# Mutating an antibody Fv against a DUF3846 domain-containing protein

The antibody covered a surface of this DUF3846 domain-containing protein made of a helix end and its following loop, a largely hydrophobic stretch of strand, and a strand and turn near the C-terminus. Exposed backbone offered hydrogen bonds, and a lysine offered a positive charge. All structures and outcomes described here were computed, and none was measured.

Target sequence: MNDSKIKVLLVEPEKYPKEIVIDDSLEAMQEVVGGDIEEYMPYDDDVAIICNEEGKMRGLPLNRAVYVQDNDKKEMVDIICGKFFICYAPPESESFQSLPDDMMKKYKEQFKYPERFSKDVGGNIVAEPFKPKSKDYER

Starting Fv: VH: EVQLVQSGAEVKKPGSSVKVSCKASGYTFTKYVIHWVRQAPGQGLEWIGEIITLNGNTNYNQKFKDRATLTVDKSTSTAYMELSSLRSEDTAVYYCARSELPFEFLKSFDIWGQGTLVTVSS VL: DIQMTQSPSSVSASVGDRVTITCKASQGVYKQLAWYQQKPGKSPKLLIYAANLIISGVPSRFSDSGSGTDFTLTISSLQPEDFATYFCQQIYSHPWTFGGGTKVEIK

Structure prediction before any mutation:
């Protein structure tokens, strides 16, 4: 019986990220994101962002911006729509794994604050961190 | 300042062609899609087509496919719409507008030109 | 083509009123819908796209709701400057089609 669970970092629109435990199964991952999953690996770490494959097409809420270093500048290269989670995805493994404690701490800090998205007067997309209202007790 | 500035009003005879220009300024032209939309007097909005400014690829509303031609000149940051075989029902204000290319899922038209009145009369 | 049906075609309201405009798509478009404001003699102006994307210069009294086929634009407290025609647009599939418009008149 392969009844395994993995520890991942859940990131939801307008909420602080939180550590959760899910079954190591496609079905559990699909339930978290609300549909078929998409794997996105924009970072140098062996971590994967697992998000809804149709999140953009469905118009799910803008969640977090993704930035990459381009020489000496950070550039916004994507915006993830809807819920996502971060797991460990080493190249030698065919399955996603629990996020190691050091990666959990790193990405929990990176995604600490939810982001509010706006178009400025020039039409540029700006993502600004904010602290959600006190009724939202998840941190 | 981000803006799209269109060429001036035109009066045309039936059967002729019109070419409207749309000059972009204040942003990187090749990062956006340019759309063309028309509005007949007292009527709603009708999408004509779009052009991906980076590579010139176009998509047309089937209604206009045989008569409309969209082009860009990247060196001058200018988009053009040519409509041929004009009829009186083509009398309308023609707008250019942009949508964001790097985030293709953000397809709303966030900046519009001022419009160009094209009048087709005998 | 996806047909967009707006209602009402016009509404007359007082300053401070709550105004609701509806838009129905002939088939599901998820949340791929935008709202525009057009004042007489002017080009359209984007008001709302994606529920949590703030458009600079658009007052917070404008909000939208809906998914699939049924959508609403709400003006929570109508102001004199809100006299305009409002259009919805589906941006789910080509051709990008617009609703017929709703004219809001201030008394």
């Amino acid at each position: 019986m392969n009844d395994s669970k993995i520890k991942v970092l859940l990131v939801e629109p307008e909420k602080y990220p939180k550590e959760i435990v899910i079954d190591d199964s496609l079905e559990a991952m699909q339930e978290v994101v609300g549909g078929d999953i998409e794997e996105y690996m924009p970072y140098d770490d062996d971590v994967a962002i697992i998000c809804n494959e149709e999140g953009k097409m469905r118009g799910l809420p803008l969640n977090r911006a993704v930035y990459v270093q381009d020489n000496d500048k950070k550039e916004m290269v994507d915006i993830i729509c809807g819920k996502f989670f971060i797991c460990y995805a080493p190249p030698e493994s065919e399955s996603f794994q629990s996020l190691p404690d050091d990666m959990m701490k790193k990405y929990k800090e990176q995604f600490k604050y939810p982001e509010r998205f706006s178009k400025d007067v020039g039409g540029n997309i700006v993502a600004e961190p904010f602290k959600p209202k006190s009724k939202d007790y998840e941190r | 300042e981000v803006q799209l500035v269109q060429s001036g009003a035109e009066v045309k005879k039936p059967g002729s062609s019109v070419k409207v220009s749309c000059k972009a300024s204040g942003y990187t032209f090749t990062k956006y899609v340019i759309h063309w939309v028309r509005q007949a007097p007292g009527q709603g909005l009708e999408w004509i087509g779009e052009i991906i400014t980076l590579n010139g690829n176009t998509n047309y509303n089937q209604k206009f496919k045989d008569r409309a031609t969209l082009t860009v000149d990247k060196s001058t940051s200018t988009a053009y719409m040519e409509l041929s075989s004009l009829r009186s029902e083509d009398t309308a204000v023609y707008y250019c507008a942009r949508s964001e290319l790097p985030f293709e899922f953000l397809k709303s038209f966030d900046i519009w030109g001022q419009g160009t009145l094209v009048t087709v009369s005998s | 083509d996806i047909q967009m049906t707006q209602s009402p075609s016009s509404v007359s309201a007082s300053v401070g009123d709550r105004v609701t405009i509806t838009c129905k798509a002939s088939q599901g478009v998820y949340k791929q819908l935008a709202w525009y404001q057009q004042k007489p003699g002017k080009s359209p102006k984007l008001l709302i796209y994606a529920a949590n994307l703030i458009i600079s210069g658009v007052p917070s009294r404008f909000s939208d709701s809906g998914s699939g086929t049924d959508f609403t634009l709400t003006i929570s407290s109508l102001q004199p400057e809100d006299f305009a025609t409002y259009f919805c647009q589906q941006i789910y599939s080509h051709p990008w089609t617009f609703g017929g418009g709703t004219k809001v008149e201030i008394k």

Heavy- and light-chain residues carry the prefixes H: and L:, while target residues have none. Numbering is sequential along each chain, rather than by an antibody scheme. Each mutant was compared with its parent, the best design up to that point.

## 1. H:Phe103Tyr/L:Gln32Tyr

H:Phe103 in CDR-H3 lay against Met76, Asp78 and Ile79. L:Gln32 in CDR-L1 touched Met57 and hydrogen-bonded to the backbone of Lys56 and Met57. For the two tyrosines, the predicted binding verdict was strongly unfavorable.

No reliable pose emerged. A hydroxyl may have suited the hydrophobic patch poorly, or a ring may have disrupted the glutamine's bonds.

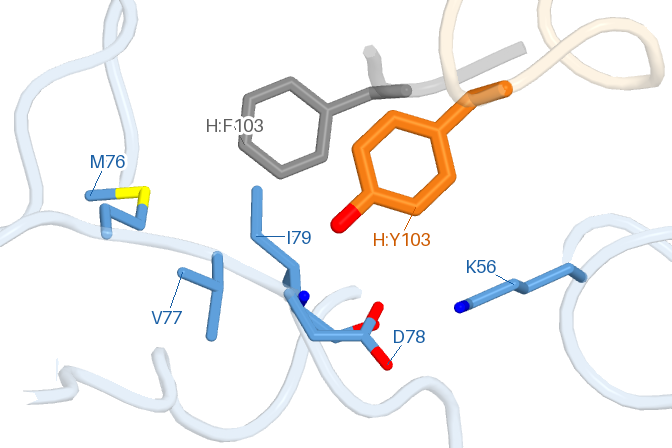
H:Phe103Tyr laid onto the parent's pose near Met76, Asp78 and Ile79, with the old side chain gray, the new one orange and target residues blue. Each close-up shows one of several predicted models, with close polar atoms joined by dashes; some don't hold up in repeat predictions, and the text doesn't count them.

## 2. L:Lys31Pro/L:Tyr92Phe

L:Lys31 in CDR-L1 touched Gly59 and shared a backbone hydrogen bond with Arg58, while L:Tyr92 in CDR-L3 rested on Met57. Binding was modelled for the pair, which hurt it badly.

The mutant could not be placed with confidence. Proline lacks an amide hydrogen and restricts the backbone, so it may have distorted CDR-L1, although the lost tyrosine hydroxyl could also have mattered.

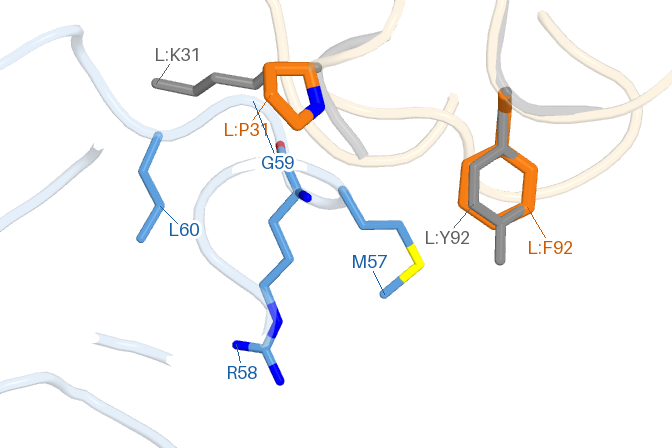
L:Lys31Pro/L:Tyr92Phe laid onto the parent's pose beside Met57, Arg58 and Gly59.

## 3. L:Gln32Arg/L:Asn52Leu

L:Gln32 held the backbone at the helix end. L:Asn52 in CDR-L2 touched Pro61 and Leu62 and hydrogen-bonded to the latter's backbone. Following these mutations, the Fv was expected to bind far less tightly.

Its position on the target was uncertain. Leucine cannot form side-chain hydrogen bonds, and arginine added positive charge near Lys56 and Arg58, so either could have been responsible.

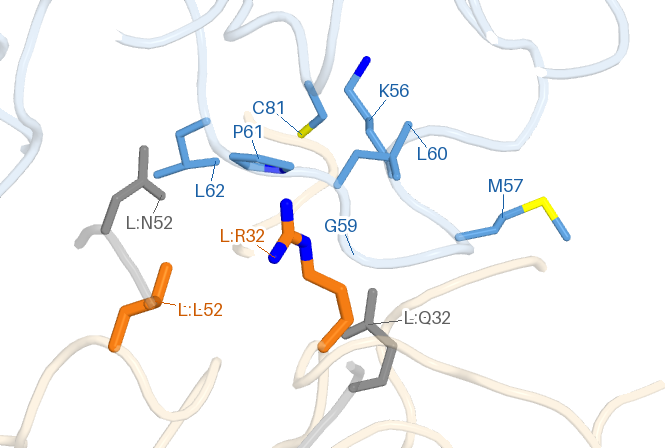
L:Gln32Arg/L:Asn52Leu with Lys56, Met57, Pro61 and Leu62.

## 4. H:Asp110Leu/L:Ala51Tyr

H:Asp110 in CDR-H3 formed a salt bridge with Lys119, whereas L:Ala51 in CDR-L2 had no lasting target contact. When the pair was examined, computed binding was enhanced, and this mutant became the parent.

L:Tyr51 lay against Lys56, Gly59, Leu62 and Cys81, hydrogen-bonded to the Lys56 backbone, and paired its own backbone with that of Leu62. H:Leu110 still touched Lys119, which lost its salt bridges to this position and H:Glu100 but gained a hydrogen bond from H:Ser108. Filling unused space with tyrosine plausibly outweighed the losses, though this mutant alone could not divide the credit.

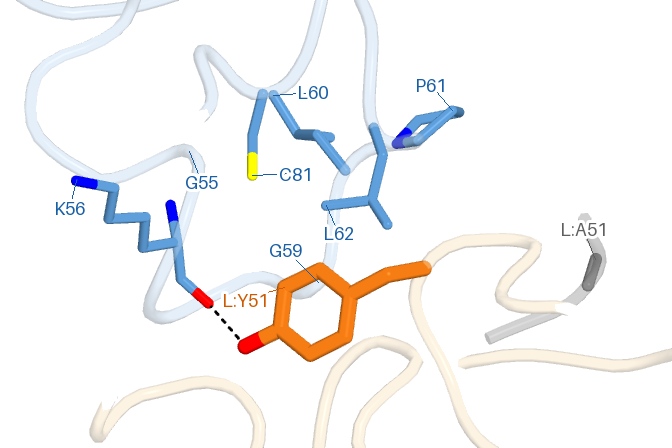
L:Ala51Tyr among Lys56, Gly59, Leu62 and Cys81, with the earlier Fv laid onto the new pose.

## 5. L:Gln32Trp

In the new parent, L:Gln32 still touched Met57 and bonded to the backbone of Lys56 and Met57. The prediction flagged the tryptophan mutant as probably looser.

Tryptophan kept those bonds and added packing against Lys56, but the backbone bonds from L:Lys31 to Arg58 and from L:Tyr51 to Leu62 disappeared. The larger ring apparently fitted at its neighbors' expense.

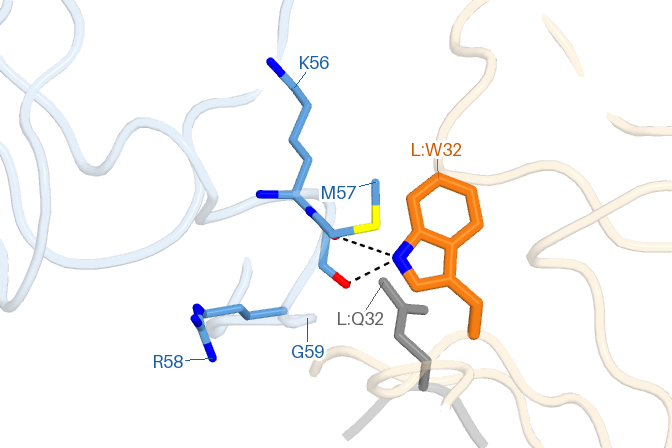
L:Gln32Trp beside Lys56, Met57 and Arg58.

## 6. L:Tyr51Glu

L:Tyr51 occupied the site lined by Lys56, Gly59, Leu62 and Cys81. Looking at glutamate there, the computed verdict was unfavorable.

Glutamate touched only Pro61, and the position's hydrogen bonds were gone. No salt bridge to Lys56 formed, which suggested that this site rewarded a broad ring more than a complementary charge.

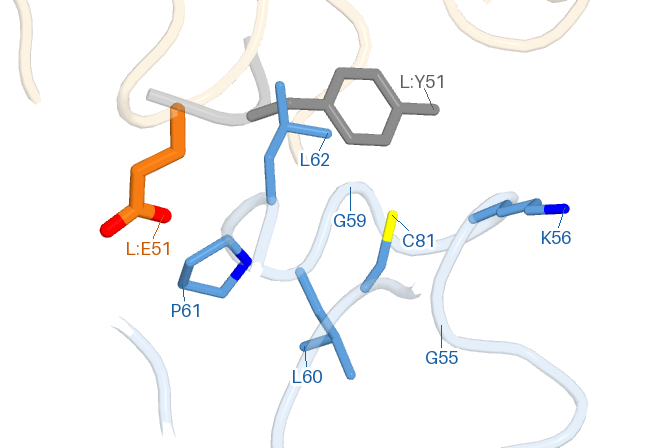
L:Tyr51Glu with Lys56, Pro61, Leu62 and Cys81.

## 7. L:Gln32Asp/L:Tyr92Met

Both original residues touched Met57, and the glutamine also bonded to the helix backbone. In the modelled evaluation, replacing them hurt binding severely.

No dependable pose was found. Aspartate is shorter than glutamine and cannot donate the same hydrogen bonds, a plausible cause that could not be separated from the loss of the L:Tyr92 ring.

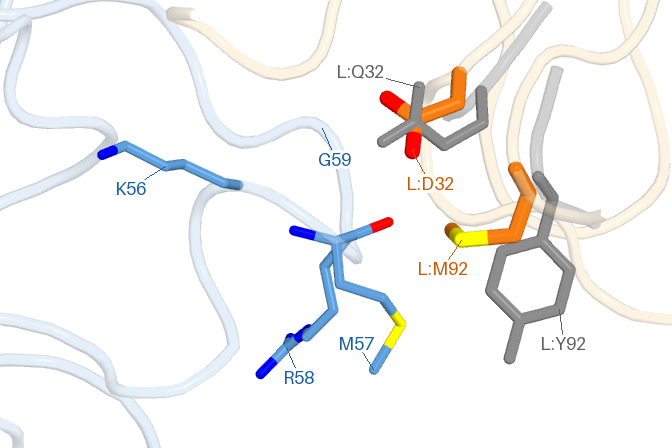
L:Gln32Asp/L:Tyr92Met laid onto the parent's pose near Lys56 and Met57.

## 8. L:Tyr51Ile

The parent's L:Tyr51 combined broad packing with hydrogen bonds to Lys56 and Leu62. With isoleucine in its place, the Fv was predicted to bind much less tightly.

Isoleucine reached Gly59 and Leu62 but missed Lys56 and Cys81 and made no hydrogen bonds. H:Val2 and H:Arg98 also lost hold of Gly122. Hydrophobicity alone seemed a poor substitute for tyrosine's reach and hydroxyl.

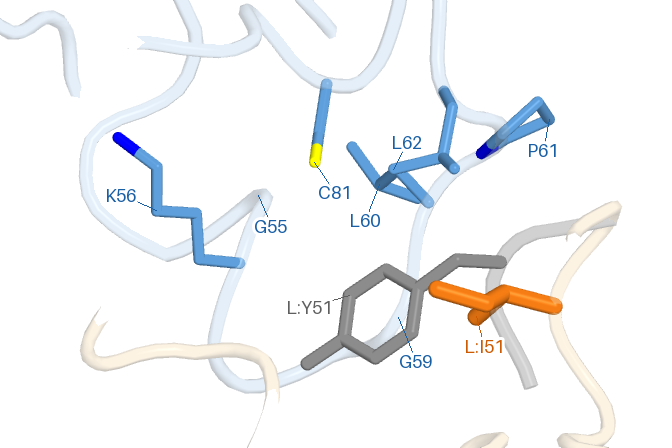
L:Tyr51Ile with Lys56, Gly59, Leu62 and Cys81.

## 9. L:Asn52Tyr/L:Ser56Tyr

L:Asn52 touched Pro61 and bonded to the Leu62 backbone. Farther along CDR-L2, L:Ser56 touched Asp120 and paired its backbone with that of Lys119. Here predicted binding was greatly diminished.

The complex was too uncertain to reveal new contacts. Bulky rings may have crowded a loop that ran close to the target's backbone.

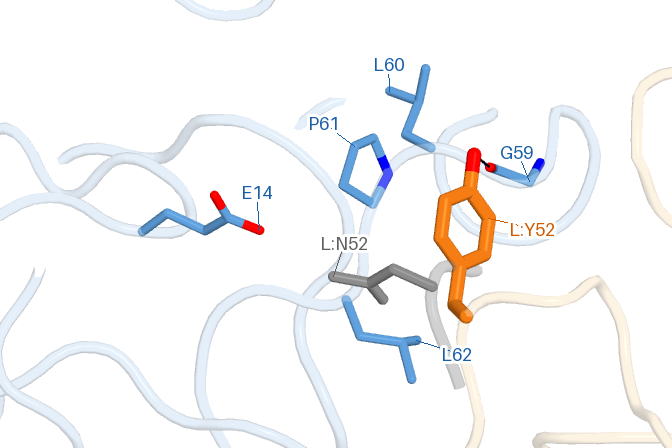
L:Asn52Tyr near Glu14, Pro61 and Leu62.

## 10. L:Leu53Ile

L:Leu53 in CDR-L2 nestled against Leu62, Phe117 and Ser118. Its isoleucine mutant was flagged by the computation as probably far looser than the parent.

There was no trustworthy pose to explain so large an effect. Isoleucine has the same size as leucine but branches nearer the backbone, which may have spoiled the fit.

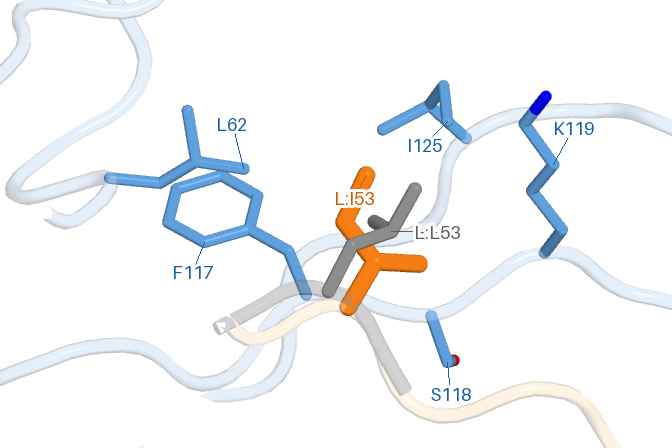
L:Leu53Ile beside Leu62, Phe117 and Ser118.

## 11. H:Arg98Thr/H:Leu110Asp

H:Arg98 in CDR-H3 hydrogen-bonded to the Gly122 backbone, and H:Leu110 leaned on Lys119. The predicted verdict on this pair was favorable, and both mutations were carried forward alongside L:Tyr51.

The restored aspartate regained its salt bridge with Lys119 and also touched Gly123, while H:Thr98 made no persistent contact. Charge pairing likely helped, and removing the arginine may have left the aspartate freer to engage the target, but neither mutation was tested alone.

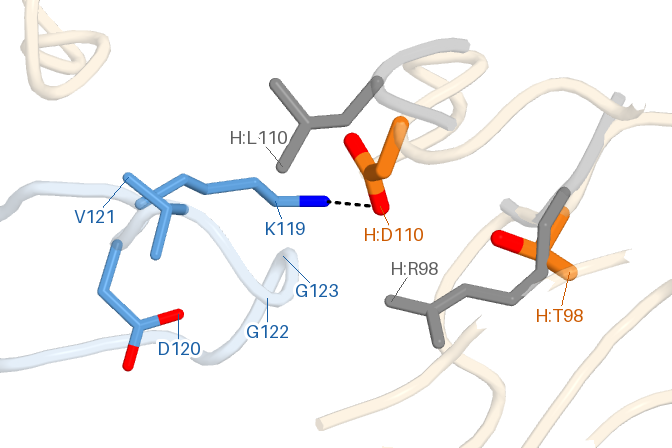
H:Arg98Thr/H:Leu110Asp with Lys119, Gly122 and Gly123.

## 12. L:Tyr30Glu/L:Tyr92Arg

L:Tyr30 in CDR-L1 covered Met57 and Arg58, and L:Tyr92 also met Met57. Binding was computed for the charged replacements, which hurt it.

Both new side chains only grazed the target. L:Lys31 lost its backbone bond to Arg58, although L:Asn52 regained a bond to Leu62. Aromatic faces probably suited the methionine better than charged groups did.

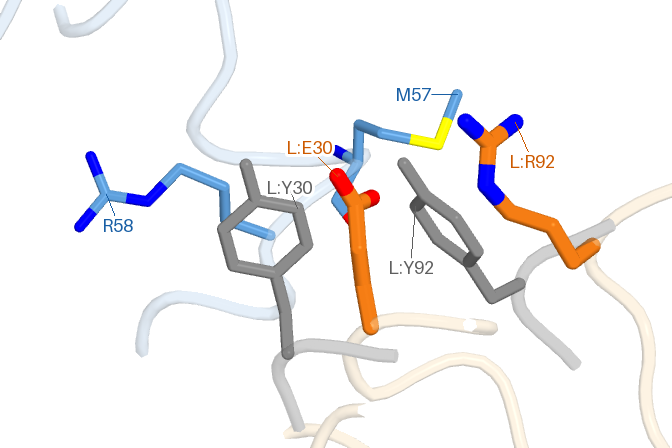
L:Tyr30Glu/L:Tyr92Arg beside Met57 and Arg58.

## 13. H:Ile111Phe/L:Leu53Val

H:Ile111 in CDR-H3 touched Gly122, while L:Leu53 now contacted Leu62, Phe117, Ser118, Lys119 and Ile125. After both mutations, the Fv was expected to hold the target far less tightly.

Phenylalanine added contact with Gly123, which H:Asp110 lost, and valine fell short of Lys119 and Ile125. Valine shares isoleucine's early branching, so the result echoed mutant 10, though the phenylalanine may have contributed.

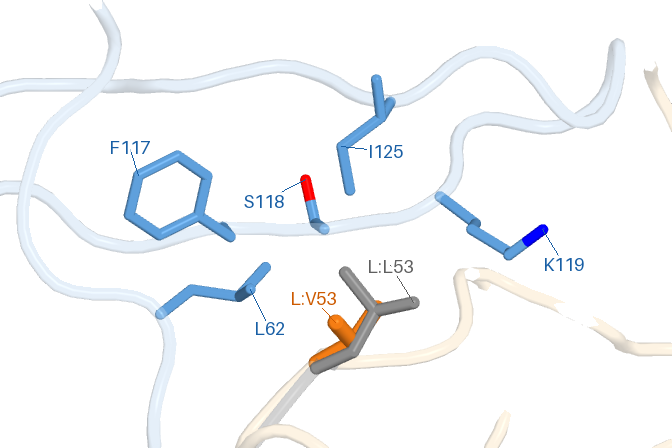
L:Leu53Val with Leu62, Phe117, Lys119 and Ile125.

## 14. H:Pro102Glu

H:Pro102 in CDR-H3 made no consistent contact with the target. When glutamate was examined there, modelled binding was enhanced, and the mutant became the parent.

Glutamate merely brushed Met76. Framework residue H:Val2 regained Gly122, while L:Gln32 and L:Leu53 lost some packing. These contacts did not explain the gain; removing proline may have let the loop settle more comfortably.

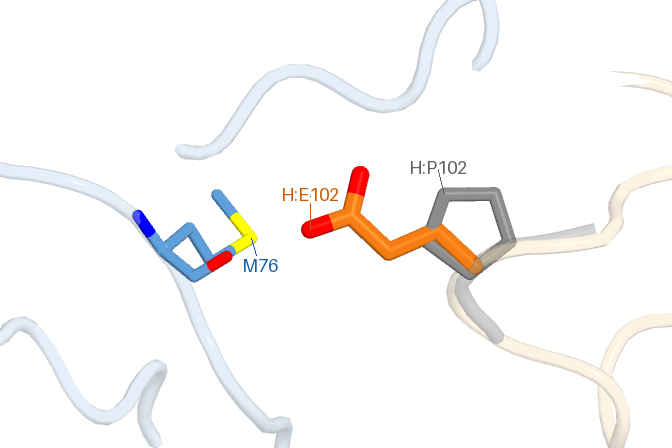
H:Pro102Glu near Met76.

## 15. H:Phe105Asp/L:Ile54Tyr

H:Phe105 in CDR-H3 pressed against Lys56, Leu62 and Cys81. L:Ile54 in CDR-L2 touched Ser118 and formed backbone bonds with Phe117 and Lys119. The prediction marked this mutant as probably much looser than its parent.

L:Tyr54 preserved the isoleucine's contacts, but H:Asp105 retained only Lys56, and L:Tyr51 lost its backbone bond to Leu62. Replacing a ring with a charge on a hydrophobic patch was the likelier cause, though it was not isolated.

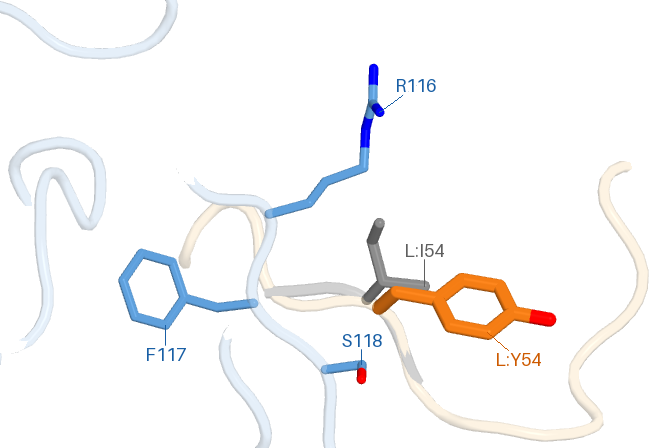
L:Ile54Tyr beside Arg116, Phe117 and Ser118.

## The final design and the target's preferences

Mutant 14 was the best design, predicted to bind far better than the starting Fv. It carried L:Ala51Tyr, H:Arg98Thr and H:Pro102Glu, with the original H:Asp110 restored.

Final Fv: VH: EVQLVQSGAEVKKPGSSVKVSCKASGYTFTKYVIHWVRQAPGQGLEWIGEIITLNGNTNYNQKFKDRATLTVDKSTSTAYMELSSLRSEDTAVYYCATSELEFEFLKSFDIWGQGTLVTVSS VL: DIQMTQSPSSVSASVGDRVTITCKASQGVYKQLAWYQQKPGKSPKLLIYAYNLIISGVPSRFSDSGSGTDFTLTISSLQPEDFATYFCQQIYSHPWTFGGGTKVEIK

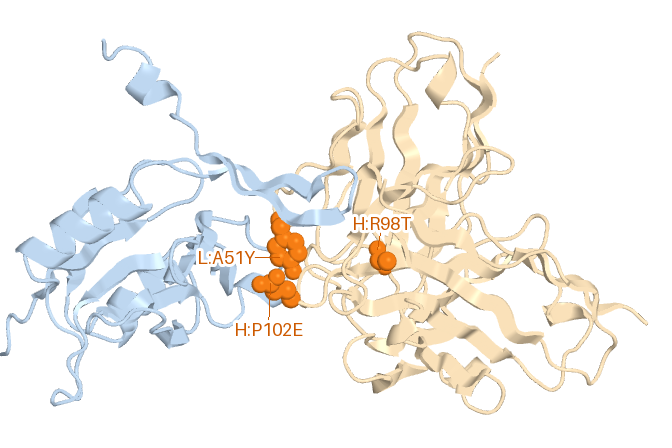
The final complex, with the target pale blue, the Fv pale orange and side chains that differ from the start as orange spheres.

Around Lys56, Leu62 and Cys81, the predictions favored aromatic rings: L:Tyr51, which outperformed both glutamate and isoleucine, and probably H:Phe105. H:Phe103 covered Met76 through Ile79 and Ile125. At the helix end, the favored arrangement was a modest hydrogen-bond donor, L:Gln32, with L:Tyr30 and L:Tyr92 against Met57 and the L:Lys31 backbone bonded to Arg58.

Along the C-terminal strand, the predictions favored leucine's particular shape at L:Leu53, backbone pairing through L:Ile54 and L:Ser56, and an acidic H:Asp110 facing Lys119, accompanied by H:Thr98. They also preferred H:Glu102 to proline, despite its scant contact.

They argued against beta-branching at L:Leu53 and added bulk at L:Gln32. Less certainly, because those mutations came in pairs, they disfavored charges in place of interface aromatics, proline at L:Lys31, and large side chains at the small polar positions of CDR-L2.